The target is Saci_1508, a protein from Sulfolobus acidocaldarius.

Target sequence: MENWYAEIITIGNEILSGKTINTNASHIARRILSLGYVVRRITTVMDDIEEISLVFKEAINRKPKLIISTGGLGPTYDDKTSEGLALALGVSFEINKDAYEMIVEKYKKRGLPLTEERVKMAKMPAGAAPVRNDEGIAPGIYILHKDIEILATPGVPREMENVLENFIKYHLKNRPNISYYENSFLLLGVMESTIAPYVKELVKKYNLYIKTHPRSKEMDKPELEVQVAGSSTDKEEITRIVNECINELKQIGTRLGGRVQEIM

Starting minibinder: GGGDDDEDDEEFLDEMVEFSQKVQKMNPEEIEALLKELEKRFDELPADSPLLELYQFMRFYARAMLALKRKAEAEQ

Every structure and outcome here is computed, with no affinity measured.

With glutamate in place of the binder's Tyr61, in helix 3, predicted binding worsens relative to the starting design, our initial reference. Tyrosine packs against the target's Leu33 and hydrogen-bonds to the backbone of Tyr37. Glutamate keeps only the packing, so the likely cost is a lost hydrogen bond plus a charge beside a hydrophobic residue.

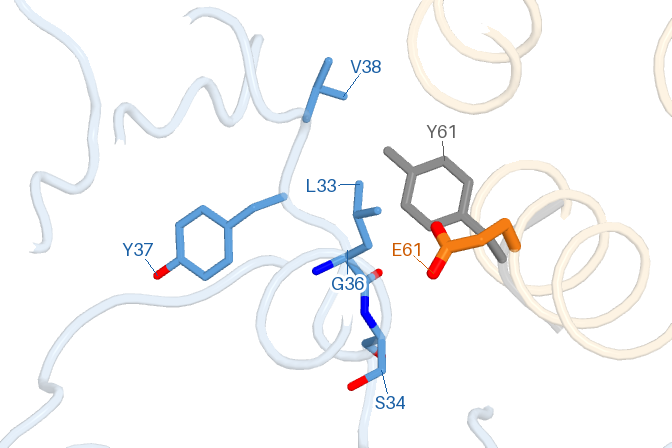
Glutamate in place of Tyr61 near the target's Leu33 and Tyr37, with the old side chain gray, the new one orange and target residues blue. In every panel, a dashed line is a polar contact in that particular model; the text goes by what most predictions agree on, which may be fewer bonds.

After putting asparagine in place of Asp9 and tyrosine in place of Ala47, modelled binding is about the same. In helix 1, residue 9 trades its salt bridge to the target's Arg30 for a hydrogen bond and loses its backbone bond to Ser26. Tyrosine, in the loop before helix 3, finds only the target partners alanine already has, Ala196 and Pro197.

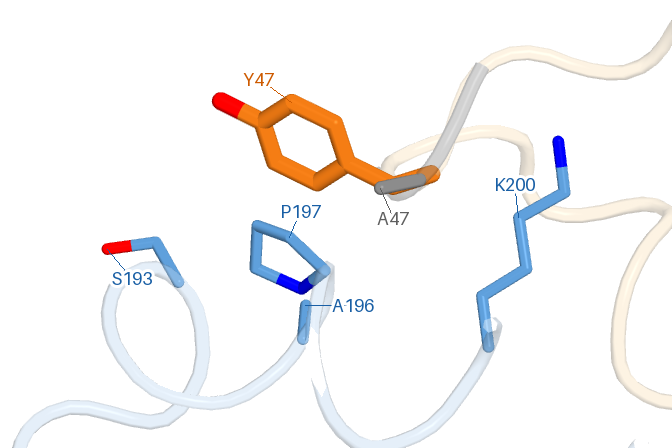
Tyrosine in place of Ala47, with the target's Ala196, Pro197 and Lys200.

The mutant with glutamine in place of Phe57 and leucine in place of Ala64 is expected to bind less tightly than the reference. Phe57 lies against the target's Leu33 and Tyr209, whereas glutamine touches only Tyr209. Leucine adds the target's Ser231 to the existing Ile178 contact. Losing aromatic packing is a plausible cause, but either helix 3 substitution could be responsible.

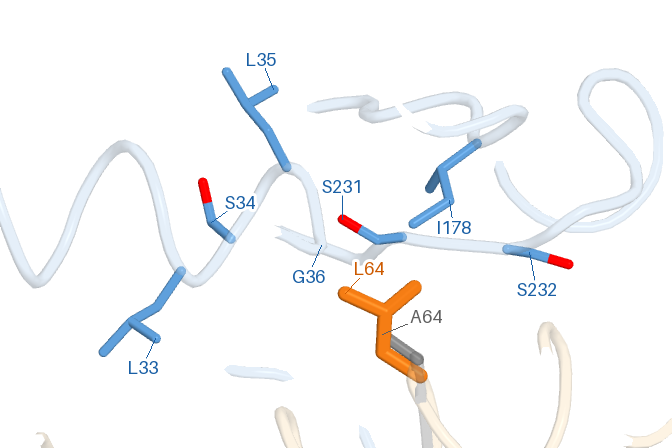
Leucine in place of Ala64, with the target's Leu33, Ile178 and Ser231.

Valine in place of Glu39, together with tryptophan in place of Phe60, reduces predicted binding. Residue 39, in helix 2, only grazes the target either way. Tryptophan keeps the phenylalanine's contacts with the target's Ser34, Tyr180, Gly230 and Ser231, adding Tyr209 and a hydrogen bond to Ser231. Those gains don't explain the result, though some binder contacts slip elsewhere, including Met16 against the target's Leu33.

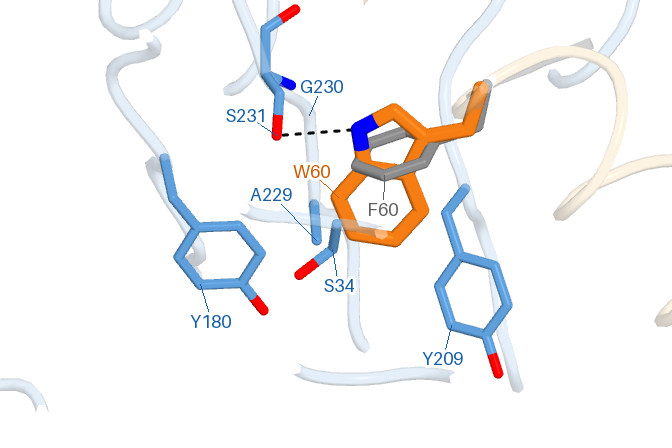
Tryptophan in place of Phe60 among the target's Ser34, Tyr180, Tyr209 and Ser231.

Putting tyrosine in place of Gly1 and phenylalanine in place of Ala64 shifts modelled binding unfavorably. Neither residue at position 1 holds a contact, which casts suspicion on position 64. The ring reaches beyond the target's Ile178 to Leu35, Gly36 and Ser231, while the binder's Asp6, Phe12 and Leu13 lose packing. A rigid, bulky group here may disturb how the binder sits.

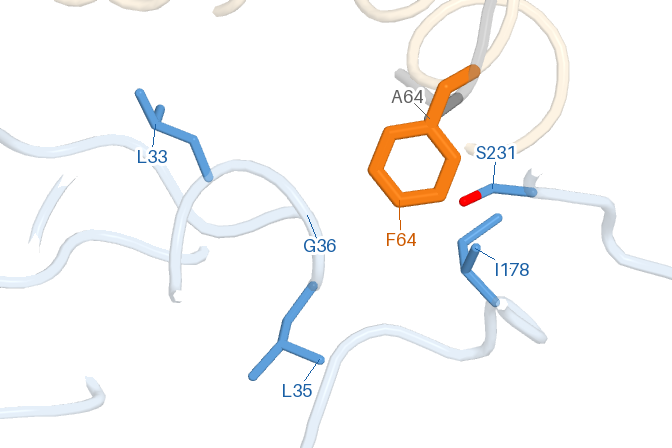
Phenylalanine in place of Ala64, with the target's Leu35, Gly36, Ile178 and Ser231.

With tyrosine in place of Phe42 and leucine in place of Ala47, predicted binding holds steady. Residue 42, in helix 2, still packs on the target's Lys200 and Val203 and adds Lys204, but its backbone bond to Lys200 goes. Leucine keeps the target's Pro197 and exchanges Ala196 for Lys200. The trades may simply cancel.

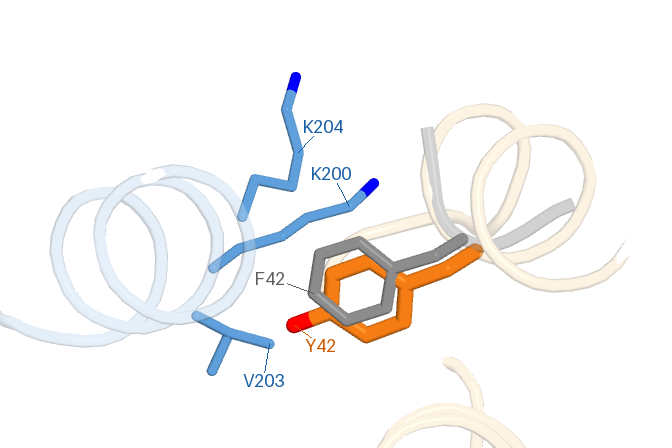
Tyrosine in place of Phe42 beside the target's Lys200, Val203 and Lys204.

For alanine in place of Gly2, the prediction is that binding holds. This position is in the binder's N-terminal tail and has no lasting target contact before or after, so the extra methyl has nothing to pack against.

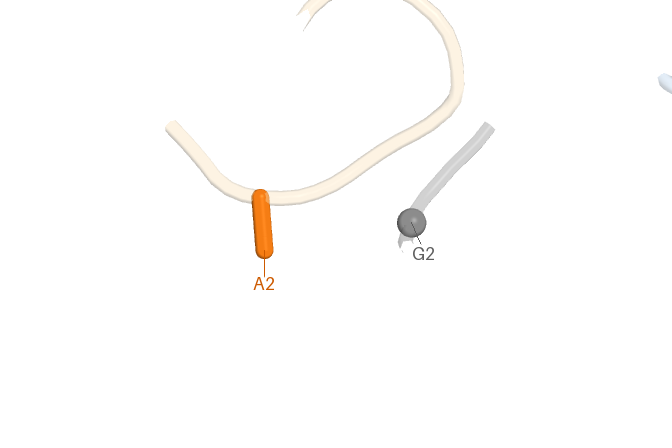
Alanine in place of Gly2, with the old binder laid onto the new pose and no target residue near enough to draw.

Modelled binding after putting arginine in place of Glu10 is essentially unchanged. The helix 1 glutamate rests on the target's Ile21, while arginine merely brushes Ile21 and Ser26. Neither forms a salt bridge, which is probably why reversing the charge matters so little.

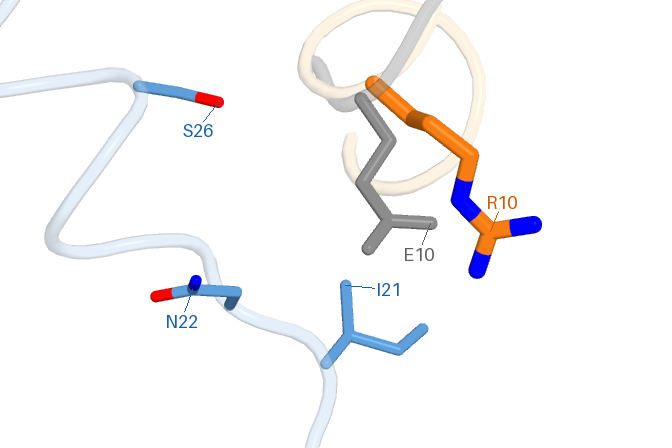
Arginine in place of Glu10 near the target's Ile21, Asn22 and Ser26.

The mutant with asparagine in place of Asp6 and serine in place of Glu10 is expected to bind about as well as the reference. Asparagine, similar in shape to aspartate, preserves packing on the target's Ile21 and Thr23. The short serine loses touch with the target, suggesting that the Glu10 contact contributes little.

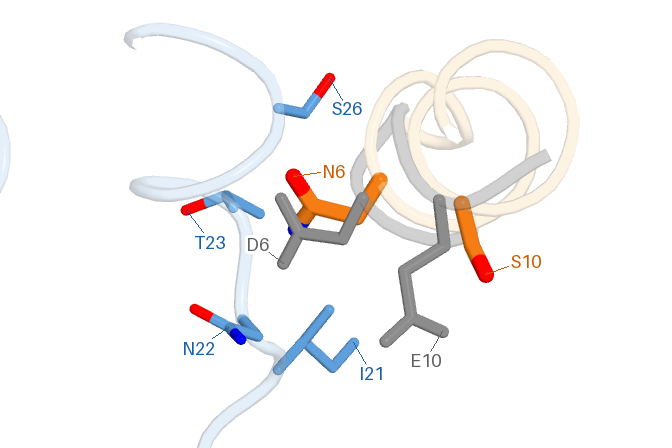
Asparagine in place of Asp6 and serine in place of Glu10, with the target's Ile21, Thr23 and Ser26.

Histidine in place of Glu10 does next to nothing to predicted binding. It packs on the target's Ile21 as glutamate does, again pointing to a tolerant position. The reference is still the starting design.

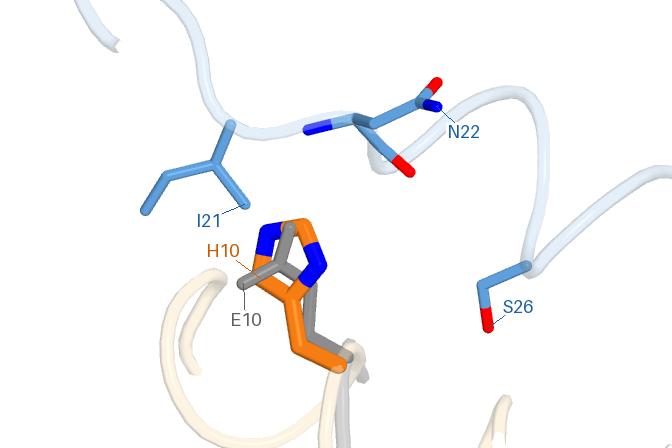
Histidine in place of Glu10 beside the target's Ile21, Asn22 and Ser26.

Introducing tyrosine in place of Leu13 and isoleucine in place of Arg63 moves computed binding in the weaker direction. Tyrosine keeps leucine's target partners, Ala25, Ser26 and Ile42, and isoleucine still touches Asn207. However, the binder's Asp6 and Val17 lose packing on either side of residue 13. The ring may be too large for this spot in helix 1, although the loss of arginine could also matter.

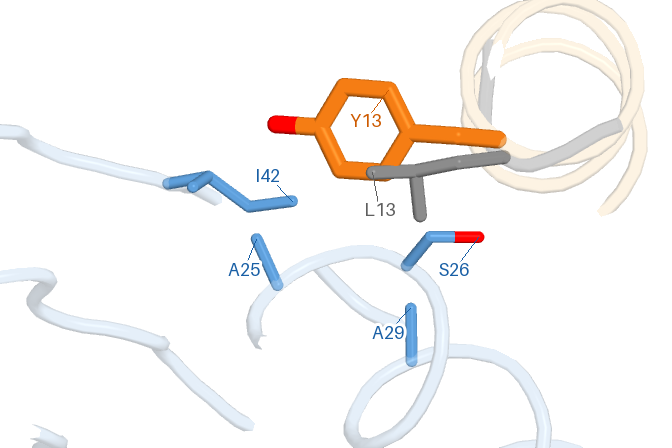
Tyrosine in place of Leu13 against the target's Ala25, Ser26 and Ile42.

With alanine in place of Gln24, predicted binding improves over the reference. Glutamine, late in helix 1, hydrogen-bonds to the target's Asn3 and Tyr5 and packs on Tyr5 and Val38. Alanine keeps Val38 and bonds to Asn3 through its own backbone. The contacts alone don't explain the gain, but alanine favors helices and has no flexible polar side chain to immobilize. This mutant becomes the reference.

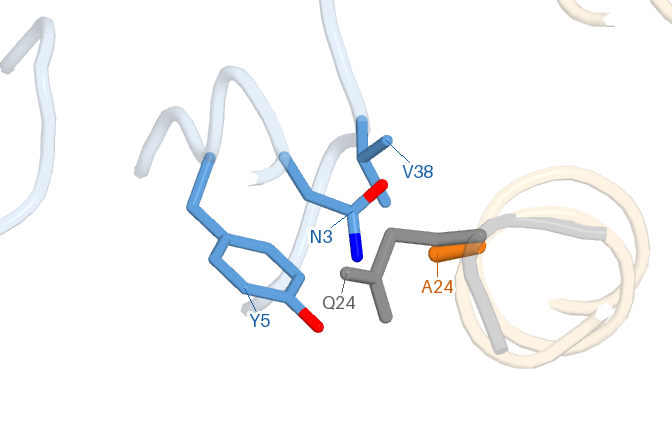
Alanine in place of Gln24, with the target's Asn3, Tyr5 and Val38.

Given asparagine in place of Leu13 and serine in place of Ala72, modelled binding worsens. Serine touches the target's Met1 just as alanine does, but asparagine retains only Ser26, giving up the hydrophobic Ala25 and Ile42. Taken with the tyrosine mutant, this suggests position 13 suits a medium-sized nonpolar side chain, though neither substitution is tested alone.

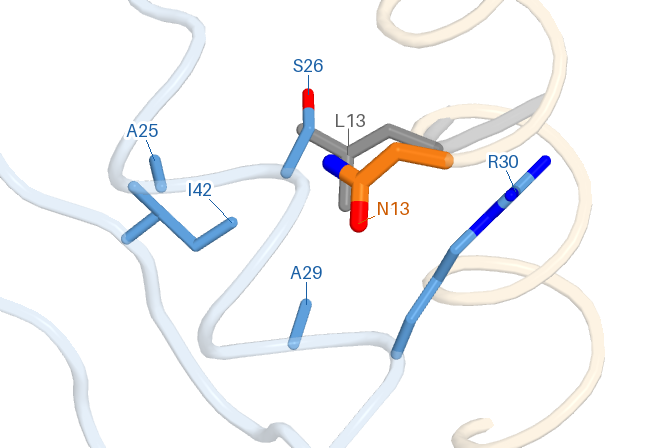
Asparagine in place of Leu13 near the target's Ala25, Ser26 and Ile42.

Predicted binding with leucine in place of Tyr61 and glycine in place of Arg63 is reduced. Like glutamate earlier, leucine keeps the target's Leu33 but loses the bond to the Tyr37 backbone, so hydrophobicity alone may not be enough. Glycine also gives up arginine's hydrogen bond and packing with the target's Asn207 and could loosen helix 3, so the blame can't be assigned.

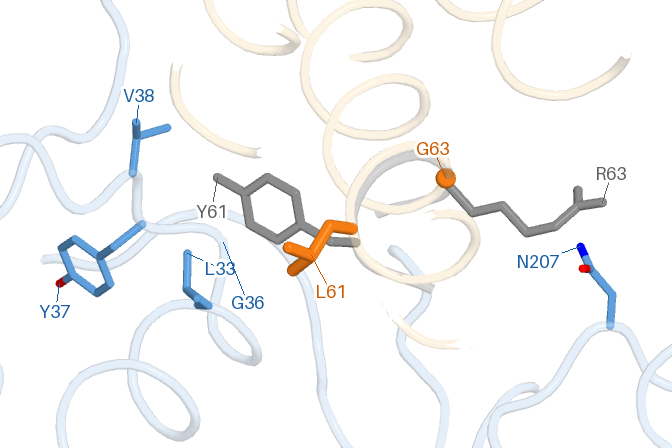
Leucine in place of Tyr61 and glycine in place of Arg63, with the target's Leu33, Tyr37 and Asn207.

The mutant with glutamate in place of Asp9 and tryptophan in place of Phe12 is expected to bind more tightly than the reference. Glutamate keeps the salt bridge to the target's Arg30 and the backbone bond to Ser26, and tryptophan packs on Arg30 as phenylalanine does. The binder's Phe57 now meets Arg30 too, while its Glu53 loses a salt bridge to the target's Lys211. A longer acid and a broader ring may enclose the arginine better, though their effects can't be separated. Both are carried forward.

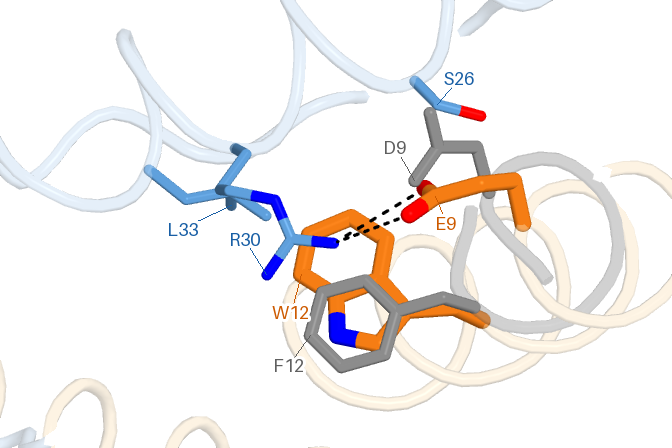
Glutamate in place of Asp9 and tryptophan in place of Phe12, with the target's Ser26, Arg30 and Leu33.

Methionine in place of Glu10, combined with glutamine in place of Ala64, improves predicted binding. Methionine packs on the target's Asn22 as well as Ile21. Where alanine only skims the target's Ile178 and Ser231, glutamine packs on both and on Gly36, and hydrogen-bonds to Ser231 and the Leu33 backbone. A flexible amide can satisfy polar groups that leucine and phenylalanine cannot. Given the tolerance at position 10, glutamine is the likelier contributor, but it isn't isolated. Both substitutions are kept.

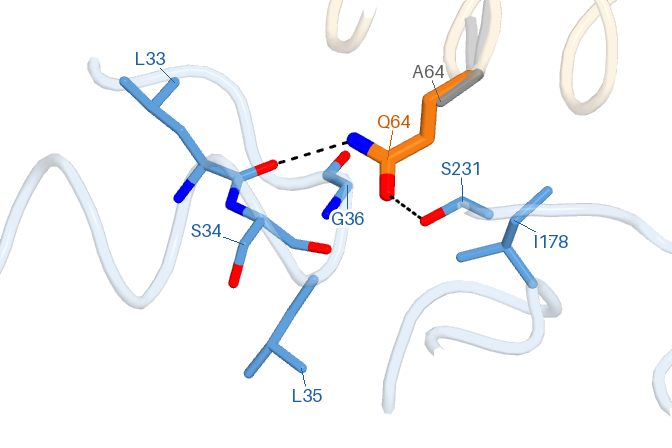
Glutamine in place of Ala64 among the target's Leu33, Gly36, Ile178 and Ser231.

That mutant is the best overall, carrying Glu9, Met10, Trp12, Ala24 and Gln64. It is predicted to bind far better than the starting design, with a confidently modelled interface.

Final minibinder: GGGDDDEDEMEWLDEMVEFSQKVAKMNPEEIEALLKELEKRFDELPADSPLLELYQFMRFYARQMLALKRKAEAEQ

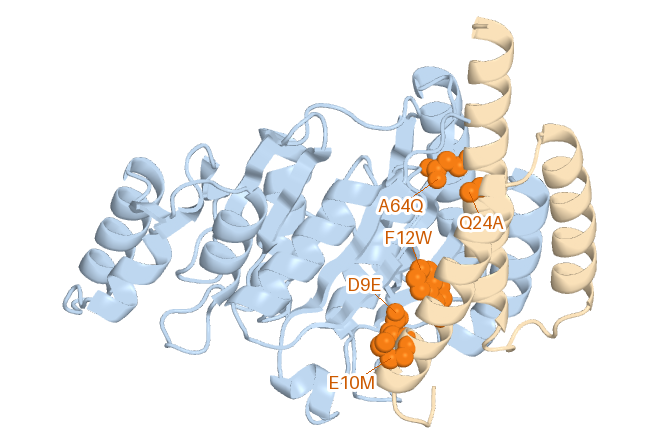
The final complex, with the target pale blue, the binder pale orange and side chains that differ from the start as orange spheres.

For this target, the predictions favor a binder whose helix 1 surrounds the target's Arg30 with an acid at position 9 and a broad aromatic at 12. They also favor leucine at 13, against the target's Ala25 and Ile42, and a small residue at 24. On helix 3, the preferred set is phenylalanine at 57 and 60, tyrosine at 61 to reach the target's Tyr37 backbone, arginine at 63 for its Asn207, and glutamine at 64 for its Ser231 and Leu33 backbone. Binder positions 2, 10 and 47 look permissive.

The models discourage losing the tyrosine at 61, putting polar residues at 13 or 57, and adding ring bulk at 13, 60 or 64. Most of that evidence comes from paired substitutions, so the preferences at individual positions remain inferences.